A lysine on a helix of the ribosome-associated translation inhibitor RaiA, from an unclassified Candidatus Saccharibacteria, offers a binder both a positive charge and a long hydrocarbon stem. It lies in a mostly helical site where leucines and a tyrosine mix with charged residues, and the binder here is a nanobody. All structures are models, and every effect on binding is a computed estimate that no experiment has tested.

Target sequence, possibly one domain of the protein: MIKTIQIDGVHTKLNKDLELYVHKKIGTLDRFTSRKSRESVKADVKLKEAKGKDKSKRFTCEVIVRLPKERITVHEKASSFLEAIDLSEDKLKTRLKKYKEKHGDPKLHRRIINRLKNSR

Starting nanobody: EVQLVESGGGTVQPGGSLRLSCEVSGTISSSYVMGWDRQAPGKQRELVATILSSGSTSYADSVKGRFAISRDKDKNTVYLEMNNLKPEDTAVYYCDVIQFRGSSGPYESSWGQGTQVTVSS

Predicted starting complex, target first:
């Protein structure tokens, strides 16, 4: 699990169930990162409650995932915090898989580096 | 300290059904998250289904409409009903619980030993 997660409420009170849900859904996303990145991945989660008329978008989950080469930010609005967190997880999973593809397989990188060392 | 024991795994043909059970023993707080993960050989552990102490549920896209998680508070048991099983559902299925240690300390996760599910023609 991601070892460094900061969870903040903005215009809302956090309860234990909600914090545990963030740890379950967002905290387990390190499994979609390389083994090397996994130890350095950090997440900031902000849960915001709007006071407005549109109930379908009253709750916001903002997640910033800090990785060695990039920072991934998602914002999801929904009718509940649980739904907003679920949508954030889905989007982050896709973005993390793309990050891993973009920056290569750590094993493949090591094989390429080893080839260059061995070709004299 | 919490102990989790999964059961109900087995081999079924595609389209078949299984019901997994997870018996939970030990001290569980009033606030927790329980769920099921799975791991196929050579693959990453994948989140399958989640249930909160409030009763709210969540599922991976790959299992929505086919799997259902539930909890029996009287038996301290979490279930995973698996329907319309596919070969890609073949994995070891793990039950877990996440709860805070103390009032606001670090959270802890506990995992069972797993139960094998095999879907093959």
């Amino acid at each position: 699990m991601i070892k460094t997660i900061q969870i903040d409420g903005v215009h809302t009170k956090l309860n234990k169930d909600l914090e545990l849900y963030v740890h379950k859904k967002i905290g387990t996303l390190d499994r979609f990162t390389s083994r090397k990145s996994r130890e350095s991945v950090k997440a900031d989660v902000k849960l915001k409650e709007a006071k407005g008329k549109d109930k379908s978008k009253r709750f916001t989950c903002e997640v910033i995932v800090r990785l060695p080469k990039e920072r991934i930010t998602v914002h999801e609005k929904a009718s509940s915090f649980l739904e907003a967190i679920d949508l954030s997880e889905d989007k982050l999973k896709t973005r993390l898989k793309k990050y891993k593809e973009k920056h290569g397989d750590p094993k493949l990188h090591r094989r390429i580096i080893n080839r260059l060392k061995n070709s004299r | 300290e919490v102990q989790l024991v999964e059961s109900g795994g087995g081999t079924v043909q595609p389209g078949g059904s299984l019901r997994l059970s997870c018996e939970v023993s030990g001290t569980i707080s009033s606030s927790y998250v329980m769920g099921w993960d799975r791991q196929a050989p050579g693959k990453q552990r994948e989140l399958v289904a989640t249930i909160l102490s409030s009763g709210s549920t969540s599922y991976a896209d790959s299992v929505k409409g086919r799997f259902a998680i539930s909890r029996d508070k009287d038996k301290n048991t979490v279930y995973l009903e698996m329907n319309n099983l596919k070969p890609e559902d073949t994995a070891v299925y793990y039950c877990d619980v996440i709860q805070f240690r103390g009032s606001s300390g670090p959270y802890e996760s506990s995992w069972g030993q797993g139960t094998q599910v095999t879907v093959s023609s």

Numbering runs sequentially along each chain, without an antibody scheme. In the starting model, the lysine, target Lys24, forms salt bridges with binder Asp37 and Asp96, while binder Val33, Leu47 and Ile98 rest against it. The nanobody's CDR2 loop meets target Asp17, Tyr21 and Leu82, and its CDR3 loop extends over Glu19, Leu20, His23 and Met1.

The first variant changes tyrosine 107 to aspartate in CDR3 and is predicted to bind far worse than the starting design. The tyrosine ring lies against target Met1 and His23, and without it the model cannot place the nanobody reliably. A short, charged side chain is probably a poor substitute for that broad surface.

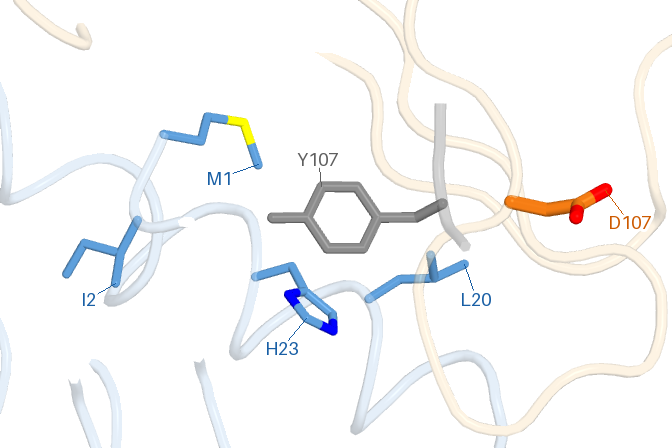
Tyrosine 107 to aspartate, overlaid on the earlier pose near target Met1, Ile2, Leu20 and His23, with the old side chain gray, the new one orange and target residues blue. These views use one predicted model apiece and draw its polar contacts as dashes; the discussion ignores those that don't recur across predictions.

With leucine 52 to asparagine, in CDR2, computed binding goes down sharply. The leucine nestles against target Tyr21 and Leu82, whereas the variant has no dependable binding geometry. Asparagine is similar in size, which suggests that its polar amide is ill suited to this hydrophobic patch.

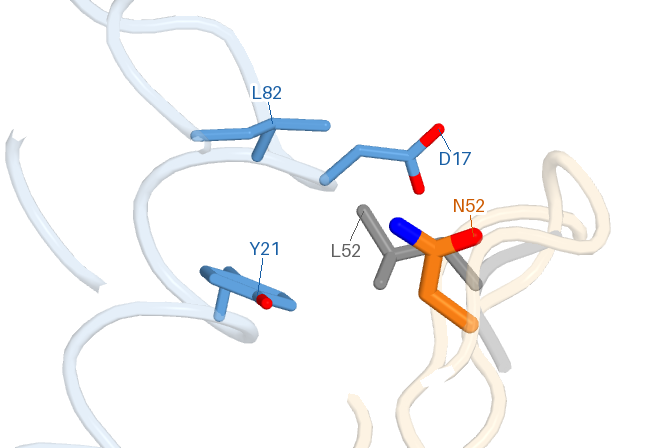
Leucine 52 to asparagine, with target Asp17, Tyr21 and Leu82.

Mutating valine 33 to glycine in CDR1 gives a variant that ranks far worse. The valine contacts target Leu20 and Lys24 in the middle of the site. Glycine would leave a gap there and loosen the backbone, and either could explain why the complex becomes uncertain.

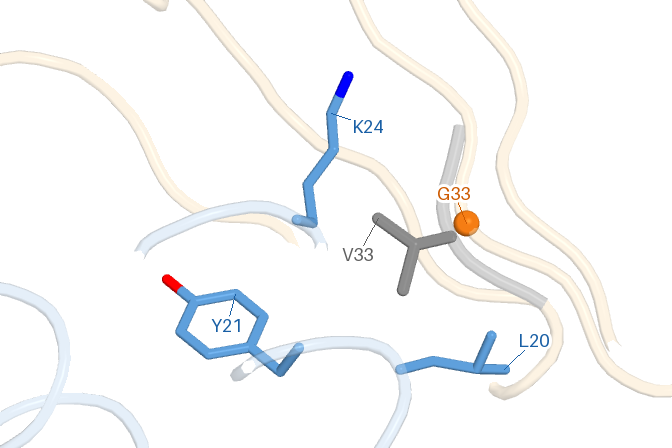
Valine 33 to glycine, with target Leu20, Tyr21 and Lys24.

Leucine 52 to aspartate is predicted to bind much worse, with no trustworthy placement on the target. A carboxylate is costly to strip of water, and target Tyr21 and Leu82 offer no compensating charge. Nearby target Asp17 may also repel it.

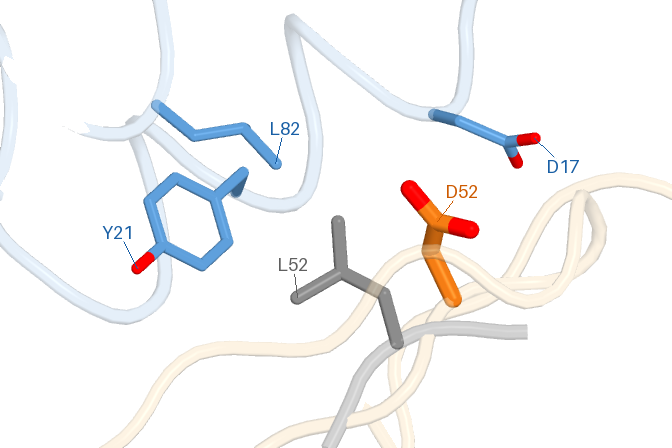
Leucine 52 to aspartate, with target Asp17, Tyr21 and Leu82.

Computed binding goes down with aspartate 96 to serine, at the base of CDR3. The aspartate forms a salt bridge with target Lys24, which a neutral serine cannot reproduce. The model no longer settles on a complex, so binder Asp37 seems unable to make up for the loss.

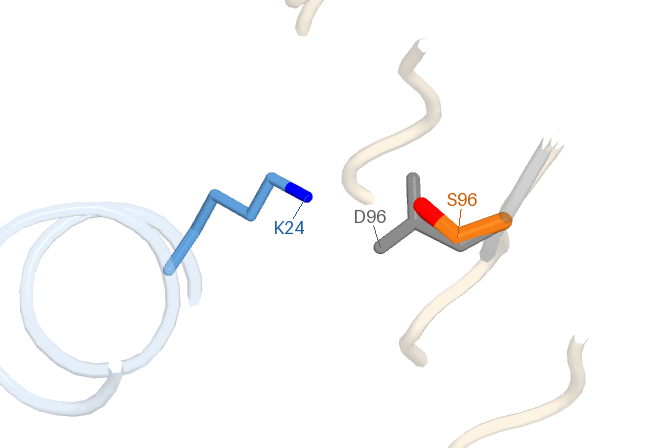
Aspartate 96 to serine, overlaid on the earlier pose beside target Lys24.

Leucine 52 to glycine ranks far worse and leaves the docking unresolved. This mutation takes away the side chain that meets target Tyr21 and Leu82 without adding a polar group. Read alongside asparagine and aspartate, it suggests that the hydrophobic contact itself is what matters.

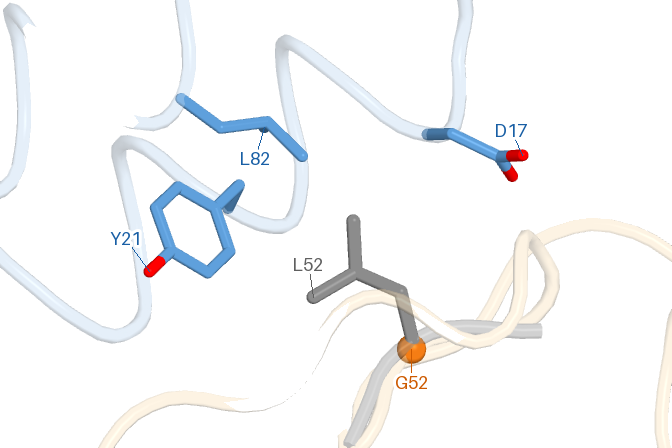
Leucine 52 to glycine, overlaid on the earlier pose near target Asp17, Tyr21 and Leu82.

The variant carrying glutamine 99 to isoleucine in CDR3 is predicted to bind far worse. The glutamine only grazes target Leu20, so its contacts do not explain why the model loses its hold on the complex. A branched, hydrophobic residue might alter the shape of the loop, but that is conjecture.

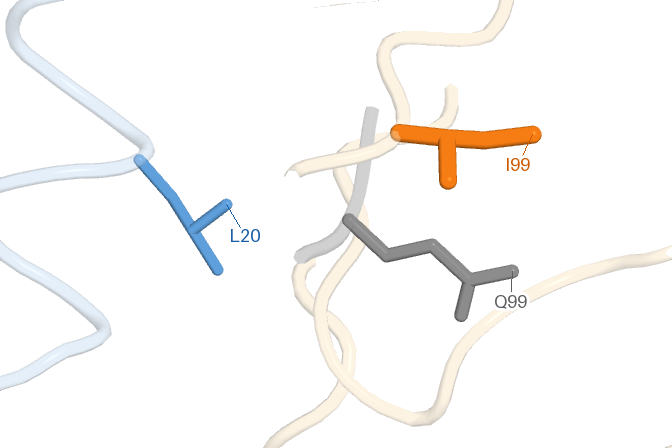
Glutamine 99 to isoleucine, with target Leu20.

Serine 53 to tyrosine, in CDR2, ranks worse. The serine makes a hydrogen bond to target Asp17, while the tyrosine variant yields no credible arrangement. Tyrosine also has a hydroxyl, but carries it at the end of a bulky ring, probably too far out to keep that bond.

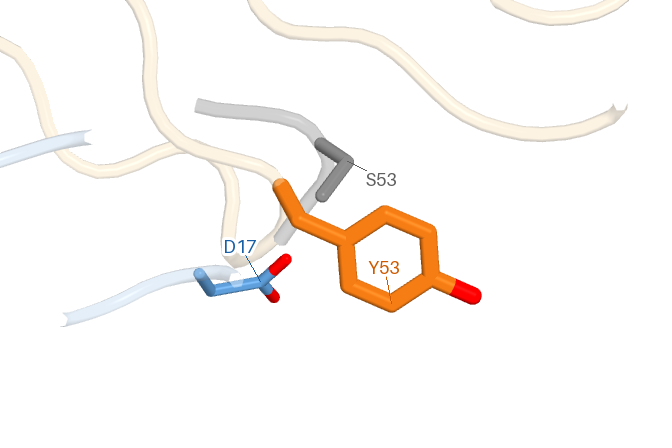
Serine 53 to tyrosine, overlaid on the earlier pose beside target Asp17.

For isoleucine 98 to proline, computed binding goes down steeply. This CDR3 isoleucine leans on target Lys24, and with proline the nanobody's position is in doubt. Proline reaches less far, restricts the backbone and lacks an amide hydrogen, so it may disturb both the contact and the loop. No mutation has been kept up to this point.

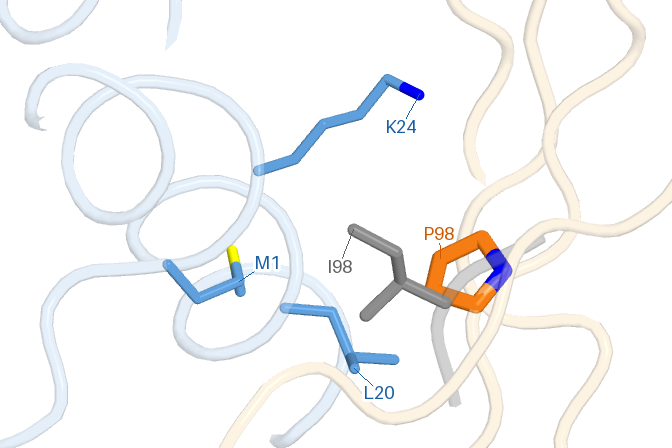
Isoleucine 98 to proline, with target Met1, Leu20 and Lys24.

Serine 58 to arginine, in CDR2, is predicted to bind better than the starting design. The serine's hydrogen bond to target Tyr21 gives way to a longer side chain that lies along Tyr21, Leu82 and Glu83 and forms a salt bridge with Asp86. Arginine seems well matched to a place where a hydrophobic patch borders acidic residues.

Elsewhere, binder Thr50 gains contact with target Lys24 as binder Leu47 loses it, and binder Ile98 reaches target His23. Binder Asp61 is also no longer close to the like charge of target Asp90, which may help. This variant becomes the best design so far, and Arg58 is carried forward.

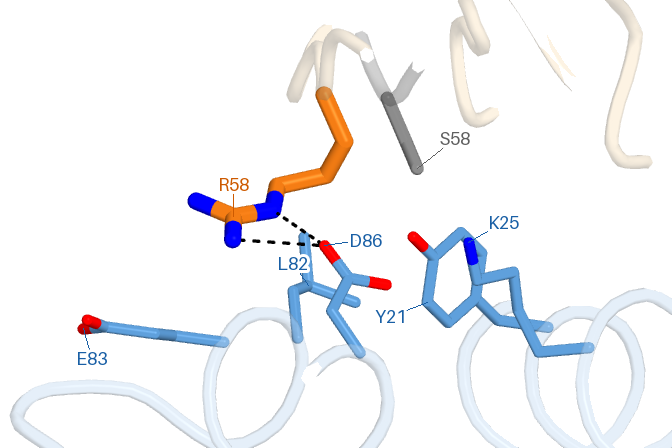
Serine 58 to arginine, with target Tyr21, Lys25, Leu82, Glu83 and Asp86.

Changing that arginine 58 to aspartate produces a variant that ranks far worse than the best design so far. No convincing complex emerges. Aspartate is too short to follow the arginine's path and would bring a negative charge toward target Glu83 and Asp86. The order of arginine, then serine, then aspartate fits a preference for positive charge here, and the arginine stays.

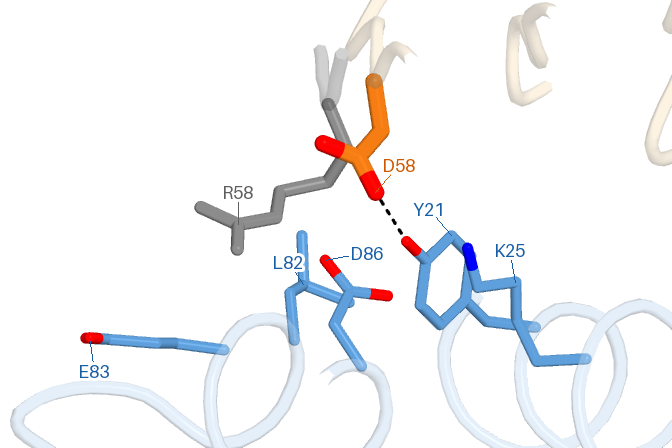
Arginine 58 to aspartate, with target Tyr21, Lys25, Leu82, Glu83 and Asp86.

Valine 33 to tyrosine, made with Arg58 in place, is predicted to bind far worse. In the best design so far, the valine sits among target Leu20, Tyr21 and Lys24, and the model finds no secure fit for the larger ring. Since glycine also fares badly, this space appears to call for a compact side chain that fills it without crowding.

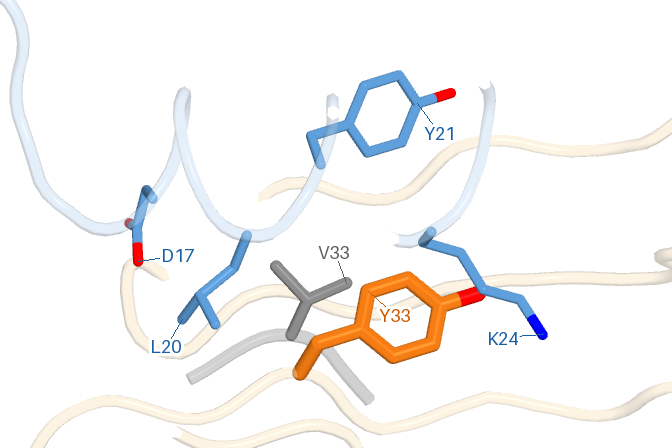
Valine 33 to tyrosine, with target Asp17, Leu20, Tyr21 and Lys24.

Computed binding goes up with isoleucine 98 to tryptophan. By now the isoleucine touches target Leu20, His23 and Lys24. Tryptophan gives up Leu20, keeps His23 and Lys24, and extends to Met1 and Thr28. Its flat ring probably covers this stretch of helix more fully, without the backbone restriction that proline imposes.

The gain comes even though binder Val33 and Thr50 lose contact with target Lys24, and binder Arg58 with target Tyr21. Trp98 joins Arg58 in the best design so far.

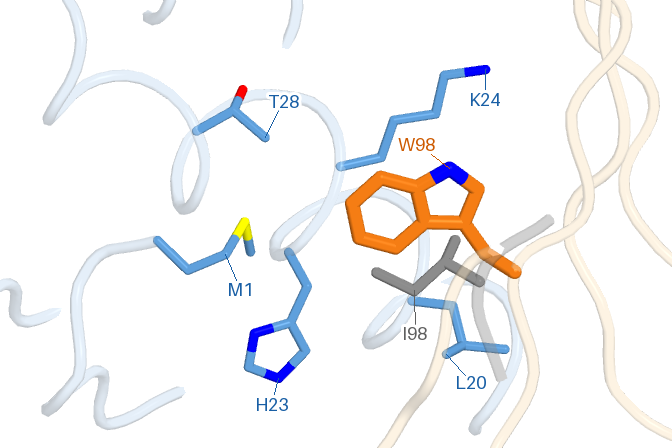
Isoleucine 98 to tryptophan, with target Met1, Leu20, His23, Lys24 and Thr28.

Phenylalanine 100 to tyrosine, in CDR3, ranks about the same as that design. The phenylalanine rests on target Lys16, Glu19 and Leu20. Tyrosine keeps the contacts with Lys16 and Leu20 and makes a hydrogen bond to Glu19, while binder Tyr107 also comes to touch Leu20. The new bond may only repay the cost of drawing both polar groups away from water. Phenylalanine is retained.

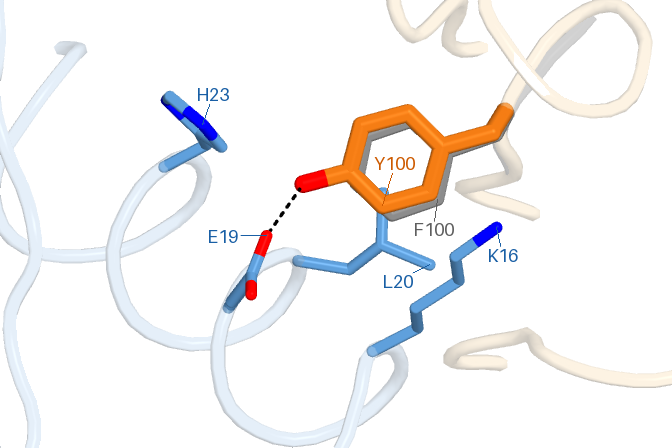
Phenylalanine 100 to tyrosine, with target Lys16, Glu19, Leu20 and His23.

Serine 56 to leucine, in CDR2, is predicted to bind better and is kept. Both side chains merely brush target Leu82, so the local contacts do not account for the gain. The visible changes are in CDR3, where binder Pro106 now meets target His23, binder Tyr107 leaves target Met1 and His23, and binder Ser103 loses its backbone hydrogen bond to target Lys16. Whether this rearrangement causes the improvement is unclear.

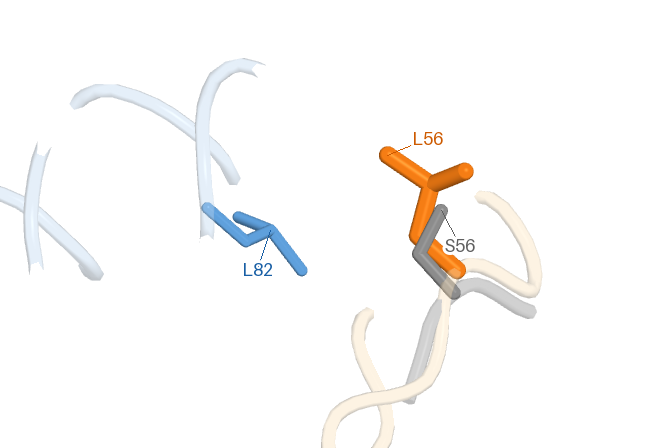
Serine 56 to leucine, with target Leu82.

The best design overall combines serine 58 to arginine, isoleucine 98 to tryptophan and serine 56 to leucine. It ranks far better than the start, and its interface is modeled with confidence.

Final nanobody: EVQLVESGGGTVQPGGSLRLSCEVSGTISSSYVMGWDRQAPGKQRELVATILSSGLTRYADSVKGRFAISRDKDKNTVYLEMNNLKPEDTAVYYCDVWQFRGSSGPYESSWGQGTQVTVSS

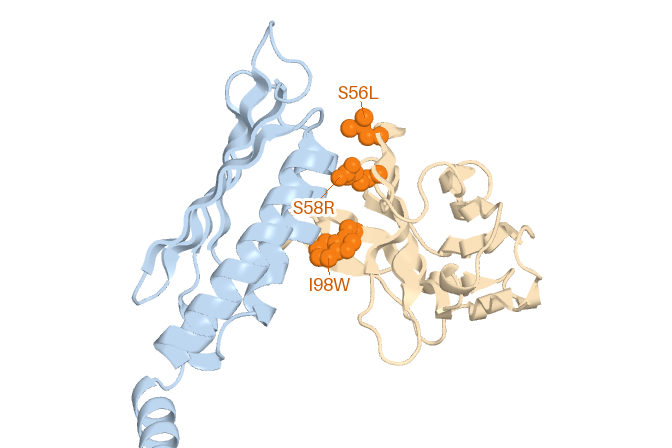
The whole final complex, with the target pale blue, the binder pale orange and the side chains that differ from the start as orange spheres.

Against this target, the predictions favor a binder that covers the helix from Lys16 to Thr28 with hydrophobic side chains and pairs its charges with the target's. Target Lys24 takes an acidic partner at binder position 96, and target Asp86 a long, positive one at 58. Position 33 suits a compact hydrophobic residue against target Leu20 and Tyr21, and position 52 a leucine beside target Leu82. Position 98 rewards a broad aromatic ring across target Met1, His23, Lys24 and Thr28, while either phenylalanine or tyrosine serves at 100. Small hydroxyl side chains fit next to target Asp17, which binder Ser53 and Ser54 both hydrogen-bond in the final model. Leucine is favored at 56, for reasons the contacts leave open.

The predictions argue against polar or missing side chains at binder position 52, glycine or a large ring at 33, a bulky residue at 53, loss of the charge at 96, and aspartate at 58. Within CDR3 they also disfavor proline at 98, isoleucine at 99 and aspartate at 107, although the last was tried only in the starting design, where Tyr107 still lies against the target.